Mutating an antibody against an HTH LytTR-type domain protein

The target is the HTH LytTR-type domain-containing protein from Lacihabitans soyangensis: MKHLPRKQHLELLYHAKDIVSHIESEKNYSCFYLKNGKRILMSYTLSTYQGALESSFIRINRSVLINKSEIVQISKNGVLTNKGENFIISRRRISEVLKHLSFNA

The starting antibody Fv, numbered sequentially along each chain, is: VH: EVQLVESGGGLVQPKGSLKLSCATSGFTFSDYFMHWVRQAPGKDLEWVARIPTKANNYATYYAASVKDRITISRDDSQSMLYLEMNSLRSEDTAMYYCVRSHGRYFANVLAFWGQGTTLTVSS VL: EIQMTQTTSSLSASLGDRVTISCRASQDIGFTLNWYQQQPDGAVKLLIYYIDQLQSGVPSRFSGSGSGTDYSLTITNLEQEDIATYFCQQSESNVPTFGGGTKLEIK

Predicted starting complex, target first:
């Protein structure tokens, strides 16, 4: 498990919109996937980071926060990213996700 | 305001070549997927090709009917979209529309359309 | 490819009427269904995207509904400017495809 010191943790959050592609839940932790391909395990739950990063990230299912800058298309099966990855939007979140992305388009 | 202005249409002989242009303004061109859509006289709209952004490595995609004969390209510094067509056939006679995607998140929603430019392939 | 079908090719209605235009997909496309208006001069604009999201600047008398494979565009209180051909389009697959269009005439 890779832990960041408190100062580096805050620095990562400050720059997350520019360097993090998506965040996945991992038990009671959150795995930050960087745009450069590295992964960092962070100490809080996905819900906590959703609140802290709501201006740049959107929750699409119970296990994924995605950087809005990575989204290129929304299909019935989820969001497609710049790198060709597909992440499922949970049924209950579809309307909220579409409305949010349409408003901020 | 979003503006898309196509040019370069005209009369071409079969097996000829033509390059269409689309001058854009009123938005940050490099942020959006761009498309070409055509409509033959009295026929349905037909999607032709798209070109994504730099973030997607400009990974182009083409309709099967035109694959290998058509090249979509863009110049982000000049805010220009292009469609180069080779080995033209009578079936390529159509109005060609330059189209911008809806926002950054809806790549295949065709939100803004130019006036179109007409390509006629003589028989 | 996903085929989009509009079985009604033309439709006549009076000013002030409510009309419904239907569209069917050859397979489930979920919510990825869009509607376009083409004027007689050839100008095309987006009306509605993803079933029911109204494009900016489009009058609220236009609305959309549907799911799965069956979709509808509803226009209320028809106006003269609504003389146009209406196309549905799916954006689910890598190859967007359009319906054959429904030409609306006002009498």
């Amino acid at each position: 498990m890779k832990h960041l010191p408190r100062k580096q943790h805050l620095e990562l959050l400050y720059h997350a919109k520019d360097i993090v592609s998506h965040i996945e839940s991992e038990k009671n932790y959150s795995c930050f996937y960087l745009k450069n391909g590295k992964r960092i395990l962070m100490s809080y739950t996905l819900s906590t980071y959703q609140g802290a990063l709501e201006s740049s990230f959107i929750r699409i299912n119970r296990s994924v926060l995605i950087n809005k800058s990575e989204i290129v298309q929304i299909s019935k099966n989820g969001v497609l990213t710049n790198k060709g990855e597909n992440f499922i939007i949970s049924r209950r979140r579809i309307s909220e996700v579409l409305k949010h992305l349409s408003f901020n388009a | 305001e979003v503006q898309l202005v196509e040019s370069g249409g005209g009369l071409v002989q079969p097996k000829g070549s033509l390059k269409l242009s689309c001058a854009t303004s009123g938005f940050t061109f490099s942020d959006y997927f761009m498309h070409w859509v055509r409509q033959a006289p009295g026929k349905d709209l037909e999607w032709v090709a798209r070109i994504p952004t730099k973030a997607n490595n400009y990974a182009t995609y083409y309709a099967a009917s035109v694959k290998d004969r058509i090249t979509i390209s863009r110049d982000d510094s000049q805010s220009m979209l292009y469609l180069e067509m080779n080995s033209l056939r009578s079936e390529d006679t159509a109005m060609y529309y330059c189209v911008r995607s809806h926002g950054r998140y809806f790549a295949n929603v065709l939100a803004f359309w130019g006036q179109g430019t007409t390509l006629t392939v003589s028989s | 490819e996903i085929q989009m079908t509009q079985t009604t090719s033309s439709l006549s209605a009076s000013l002030g009427d409510r009309v419904t235009i239907s569209c069917r997909a050859s397979q489930d496309i979920g919510f990825t269904l869009n509607w376009y208006q083409q004027q007689p001069d050839g100008a095309v604009k987006l009306l509605i995207y993803y079933i029911d999201q109204l494009q900016s600047g489009v009058p609220s008398r236009f609305s959309g509904s549907g799911s799965g494979t069956d979709y509808s565009l509803t226009i209320t209180n028809l106006e003269q400017e609504d003389i146009a051909t209406y196309f549905c389009q799916q954006s689910e697959s890598n190859v967007p495809t359009f319906g054959g269009g429904t030409k609306l005439e006002i009498k």

None of these antibodies has been made or tested; all structures and binding effects are predictions.

What happens with heavy-chain F106L, in CDR-H3?

Result: The mutant is far less likely to bind, by the model. In the starting design, our baseline, F106 rests against target I74, L101 and S102. With leucine, the antibody cannot be placed with confidence. In this version of the loop, the smaller side chain may leave too much of that largely hydrophobic patch uncovered.

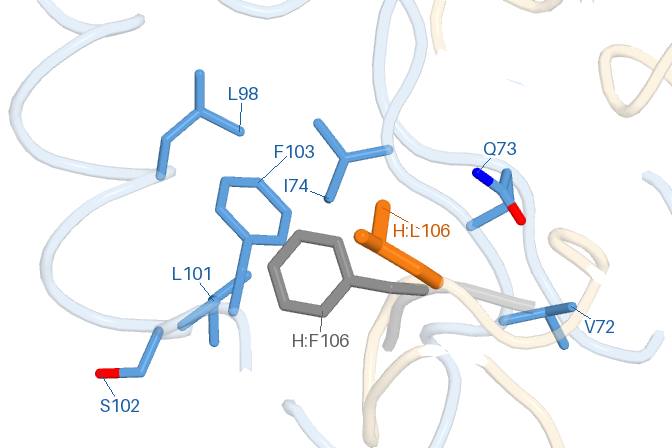
Heavy-chain F106L near target I74, L101 and S102, with the old side chain in gray, the new one in orange and target residues in blue. Each close-up shows one of several predicted models, with close polar atoms joined by dashes; the discussion ignores those that don't recur across predictions.

How does heavy-chain N108D, also in CDR-H3, fare?

Result: It ranks lower than the baseline. N108 lies against target Q73 and hydrogen-bonds to it, whereas aspartate makes no lasting contact with the target. The two are similar in shape, so the likely cause is trading an amide, which can donate hydrogen bonds, for a charged group that only accepts them.

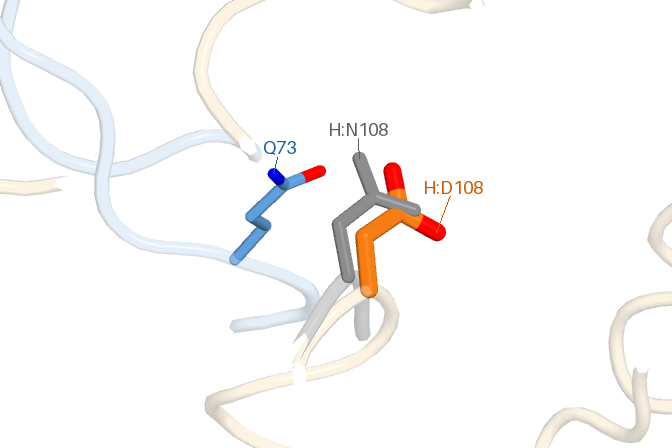
Heavy-chain N108D with target Q73.

What about heavy-chain F33Y + light-chain I29K + light-chain T32A, in CDR-H1 and CDR-L1?

Result: The combination is disfavored by the calculation. In the baseline, F33 meets target V72, I29 grazes target K76, and T32 sits against target S75. The mutant has no reliable binding position. A new lysine near K76 could be repelled, and alanine offers S75 less surface, but the blame cannot be assigned to any one mutation.

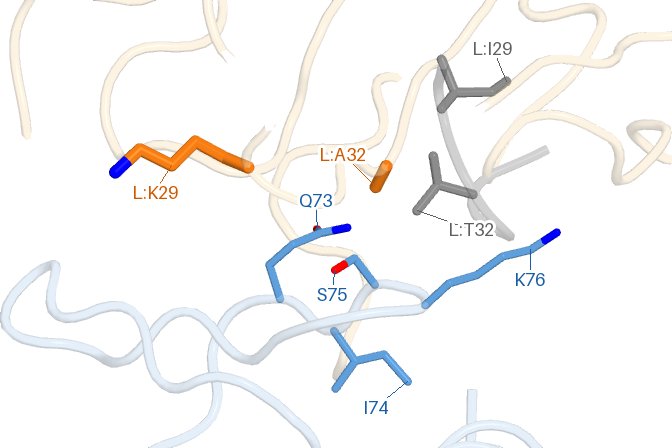
Light-chain T32A and I29K near target Q73, I74, S75 and K76.

What does light-chain Y50G do in CDR-L2?

Result: It is expected to reduce affinity. Y50 packs against target I74 and L98 and hydrogen-bonds to the I74 backbone, a double role that suits a ring tipped with a hydroxyl. Glycine does neither job. Heavy-chain Y105 picks up a backbone bond to I74, but light-chain Y49 loses its bond to target S102, and heavy-chain N56 its bond to target N82.

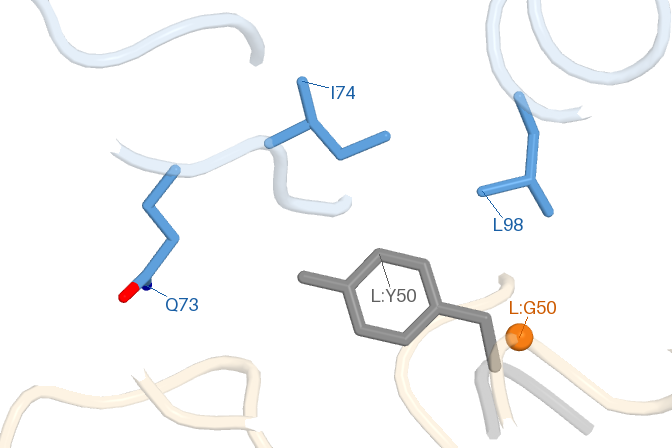
Light-chain Y50G with target Q73, I74 and L98.

How does the model treat light-chain T32E, in CDR-L1?

Result: The mutation is predicted to be very harmful. Threonine fits against target S75, while glutamate leaves the model unsure where the antibody sits. A long, charged side chain is probably hard to accommodate here, even with the positive charge of target K76 nearby.

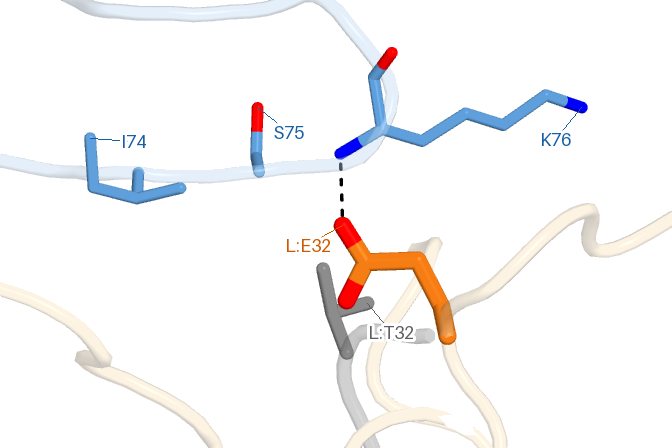
Light-chain T32E near target I74, S75 and K76.

What comes of heavy-chain G103S, in CDR-H3?

Result: This mutant ranks higher and becomes the baseline. Both glycine and serine only brush target A105, so direct contact does not explain the gain. Elsewhere, heavy-chain Y105 gains a hydrogen bond to the target K68 backbone and light-chain Q53 reaches target L98, while heavy-chain contacts with target V72 and N82 are lost. Serine is less flexible than glycine and may favor a different loop shape.

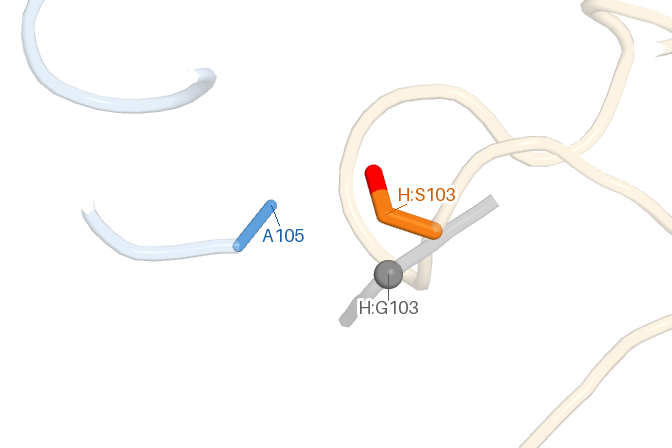
Heavy-chain G103S with target A105.

What happens with heavy-chain P52A + H102L + F106L, in CDR-H2 and CDR-H3?

Result: The trio is strongly favored by the calculation, and all three mutations join G103S in the baseline. Position 52 has no steady contact before or after. L102 packs against target S102, which the histidine did not engage. L106 keeps target I74 but gives up the phenylalanine's contacts with L98, L101 and S102.

Around them, heavy-chain S103 now hydrogen-bonds to the target L101 backbone, and heavy-chain D31 and Y32 engage target N104, although heavy-chain Y105 loses its bond to target K68. The antibody seems to gain a better hold on the target's C-terminal end. No single mutation can take the credit. F106L alone ranked far lower in the starting design, so its effect may depend on its neighbors.

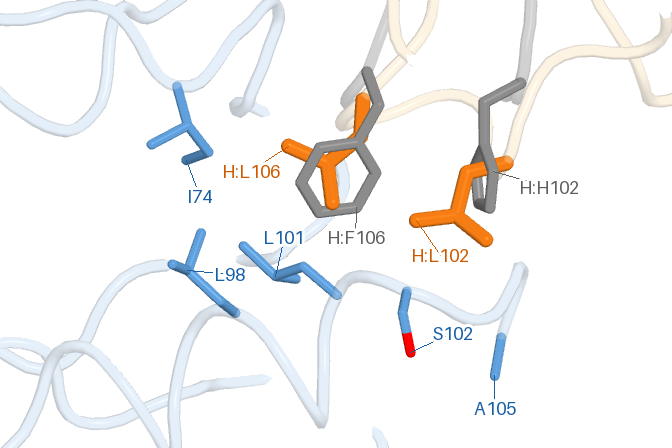
Heavy-chain F106L and H102L with target I74, L98, L101, S102 and A105.

What is the effect of heavy-chain Y105R, in CDR-H3?

Result: Binding is less likely, by the model. Tyrosine lies against target K68, I71 and L101. Arginine keeps I71 and L101 and hydrogen-bonds to the backbones of K68 and I71, while heavy-chain S103 loses touch with target F103. The new bonds apparently do not repay the loss of a flat ring, perhaps because a positive charge is poorly suited to lying between hydrophobic residues and a lysine.

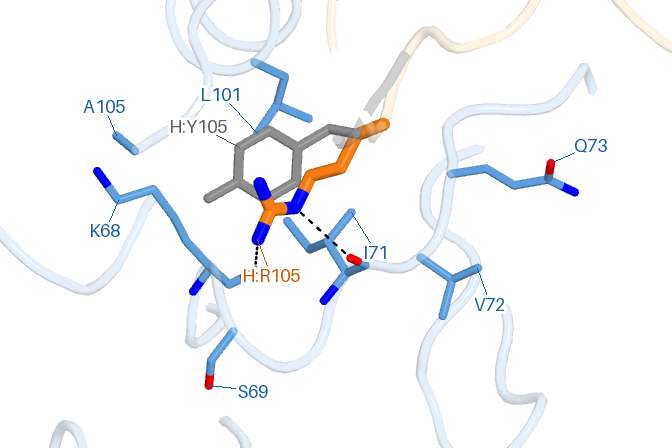
Heavy-chain Y105R with target K68, I71 and L101.

And heavy-chain R104K, one position earlier?

Result: The swap is predicted to be harmless but no improvement, so the baseline keeps arginine. Lysine preserves the packing and backbone hydrogen bond with target N104, and drops arginine's bond to the target K68 backbone. That bond appears dispensable.

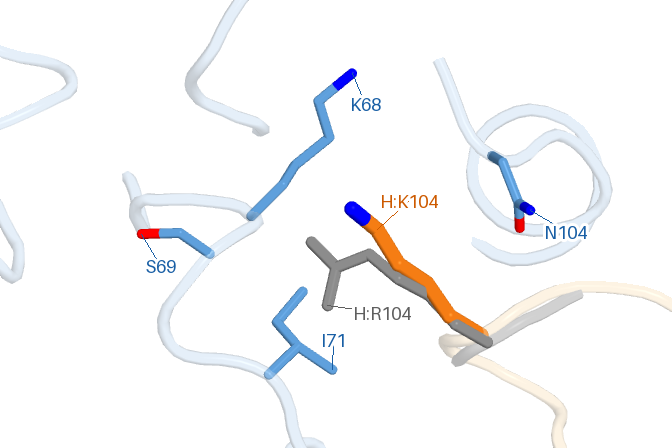
Heavy-chain R104K with target K68 and N104.

How does light-chain D28F, in CDR-L1, compare?

Result: It ranks about level with the baseline and is not carried forward. D28 makes a hydrogen bond to target K76 through its backbone, and phenylalanine packs against that lysine instead. Such different residues doing equally well suggests a tolerant position where the negative charge matters little.

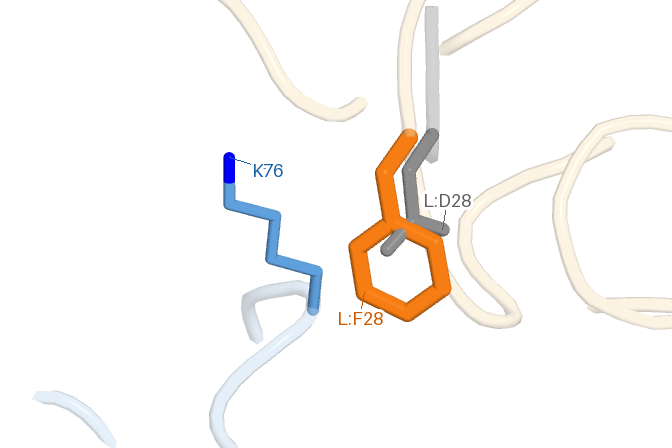
Light-chain D28F with target K76.

What about light-chain D28S + Y50W + E92W, one in each light-chain CDR?

Result: Together they are expected to reduce affinity sharply, and the antibody shifts on the target. S28 loses the aspartate's bond to target K76. W50 still bonds to the target I74 backbone and packs on I74, but trades L98 for S75, K76 and F103. E92 had packed against K76 and bonded to its backbone, whereas W92 meets target N86.

Heavy-chain D31, Y32 and L102 also lose their contacts with target N104 and S102. The bulky tryptophans may force the shift, though this mutant cannot separate the three effects.

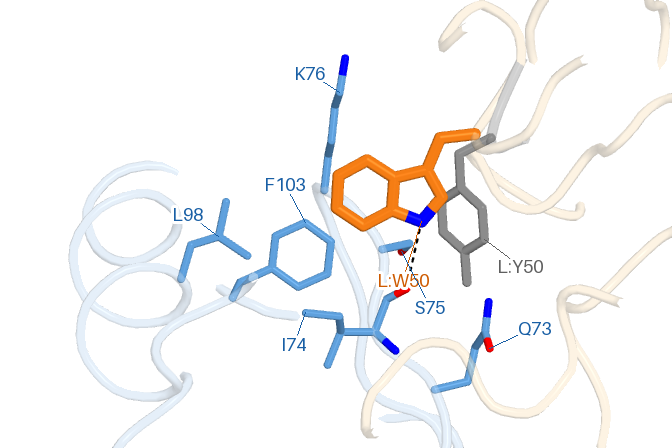
Light-chain Y50W, with the old binder laid onto the new pose, near target I74, S75, K76, L98 and F103.

What does heavy-chain L102F do in CDR-H3?

Result: The calculation strongly disfavors it. Phenylalanine packs against target S102 just as leucine does, but the surroundings change. Heavy-chain D31 and Y32 let go of target N104, and heavy-chain S103 loses its bond to the target L101 backbone. New contacts with target I74, S75 and L98 do not compensate. The larger, rigid ring probably disturbs the fit around the target's C-terminal end.

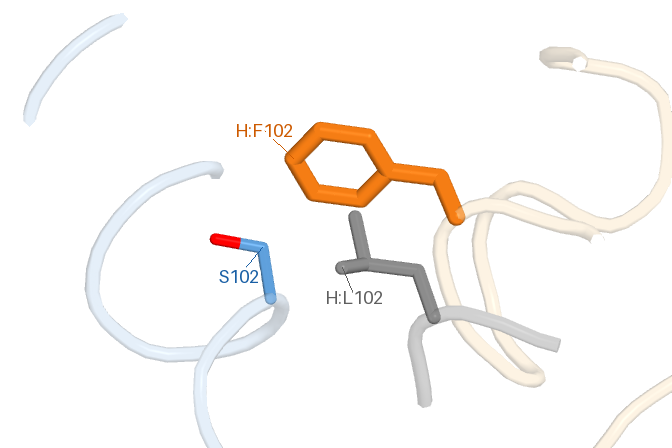
Heavy-chain L102F with target S102.

How does heavy-chain Y32L, in CDR-H1, fare?

Result: Predicted binding is essentially unchanged, and tyrosine stays. Y32 packs against target N104, which leucine only skims. This side-chain contact seems to contribute little by itself, so its loss in other mutants may be more a sign of a changed fit than a cause.

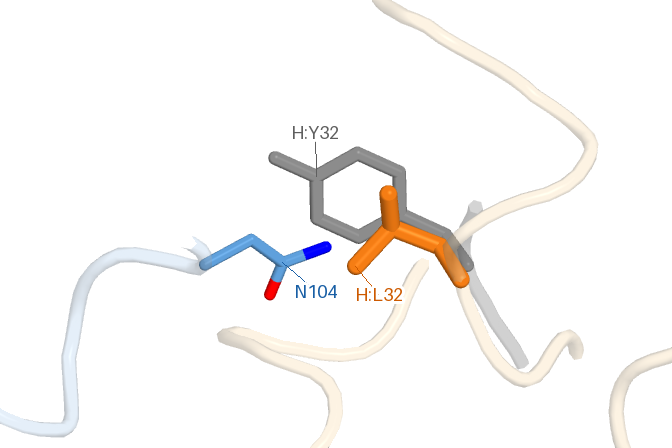
Heavy-chain Y32L with target N104.

What comes of light-chain G30V + F31Y + Y49G, in CDR-L1 and the framework just before CDR-L2?

Result: This mutant ranks far lower, and its pose moves. G30 had a glancing contact with target K76, which valine lacks. F31 packed against target I74 and I94; tyrosine keeps I94, swaps I74 for K76 and hydrogen-bonds to the target I89 backbone. Y49G removes a ring from target S102, and heavy-chain D31, Y32 and L102 lose their contacts too. The missing ring, the added hydroxyl or a stiffer CDR-L1 could each contribute.

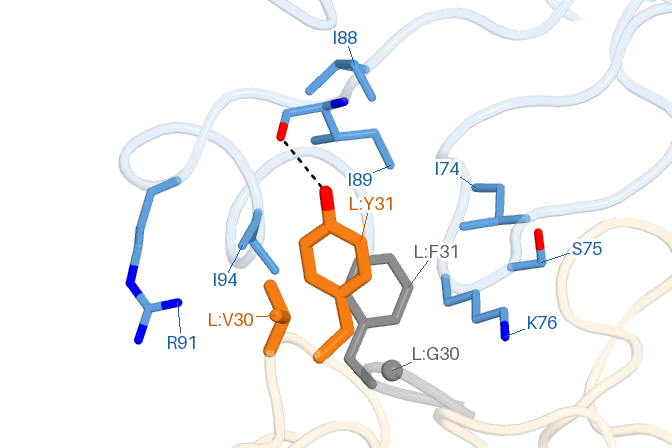
Light-chain F31Y and G30V with target I74, K76, I89 and I94.

What happens with heavy-chain L106Y, in CDR-H3?

Result: It is predicted to be very harmful. Leucine packs against target I74, while tyrosine only grazes V72, Q73, I74 and S102. The antibody shifts, gaining heavy-chain contacts with target S69, I71 and V72 but losing those of heavy-chain D31, Y32 and L102. Since phenylalanine beat leucine in the starting design, rings are not inherently unsuitable here. The remodeled loop may have less room, or the hydroxyl may be unwelcome.

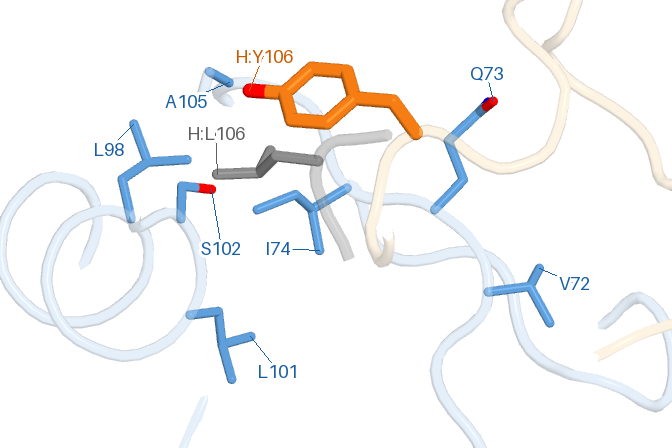
Heavy-chain L106Y with target V72, Q73, I74 and S102.

The best design overall carries heavy-chain P52A + H102L + G103S + F106L and the original light chain. It ranks far above the start, with a confidently predicted interface: VH: EVQLVESGGGLVQPKGSLKLSCATSGFTFSDYFMHWVRQAPGKDLEWVARIATKANNYATYYAASVKDRITISRDDSQSMLYLEMNSLRSEDTAMYYCVRSLSRYLANVLAFWGQGTTLTVSS VL: EIQMTQTTSSLSASLGDRVTISCRASQDIGFTLNWYQQQPDGAVKLLIYYIDQLQSGVPSRFSGSGSGTDYSLTITNLEQEDIATYFCQQSESNVPTFGGGTKLEIK

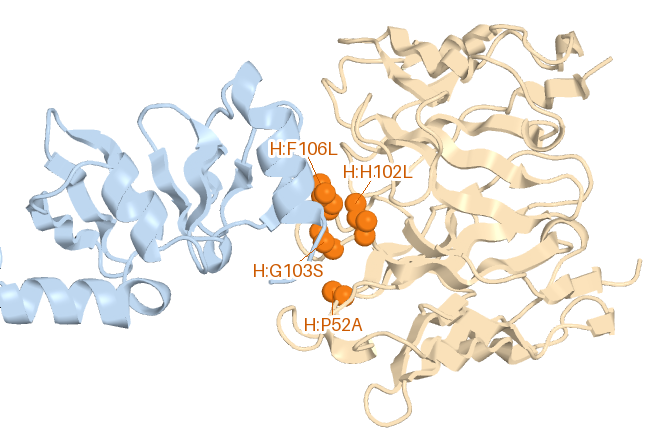
The final complex, with the target in pale blue, the antibody in pale orange and side chains that differ from the start as orange spheres.

The predictions favor a binder that covers the target's hydrophobic I71, I74, I94, L98 and L101 while hydrogen-bonding to the backbone around them and reaching N104. In the heavy chain, that means leucine at 102 against target S102, serine at 103 bonded to the L101 backbone, tyrosine at 105 across K68, I71 and L101, and a hydrophobic residue at 106 on I74. Leucine serves at 106 in the final loop, though phenylalanine was preferred in the original one. Asparagine is favored over aspartate at heavy-chain 108, at least in the starting design.

In the light chain, the calculation favors tyrosine at 50 for target I74 and L98, and a small, uncharged threonine at 32 beside target S75. Light-chain F31, Y49 and E92 also contact the target and are sensible to keep, although they were only changed in combinations. Light-chain 28 and heavy-chain 32 and 104 tolerate the substitutions tried.

The predictions argue against charge at light-chain 32 or heavy-chain 105 and 108, against removing the light-chain Y50 ring, and against phenylalanine at heavy-chain 102 or tyrosine at heavy-chain 106 in the final loop. New contacts elsewhere do not rescue the mutants that lose their modelled hold on the target's C-terminal end.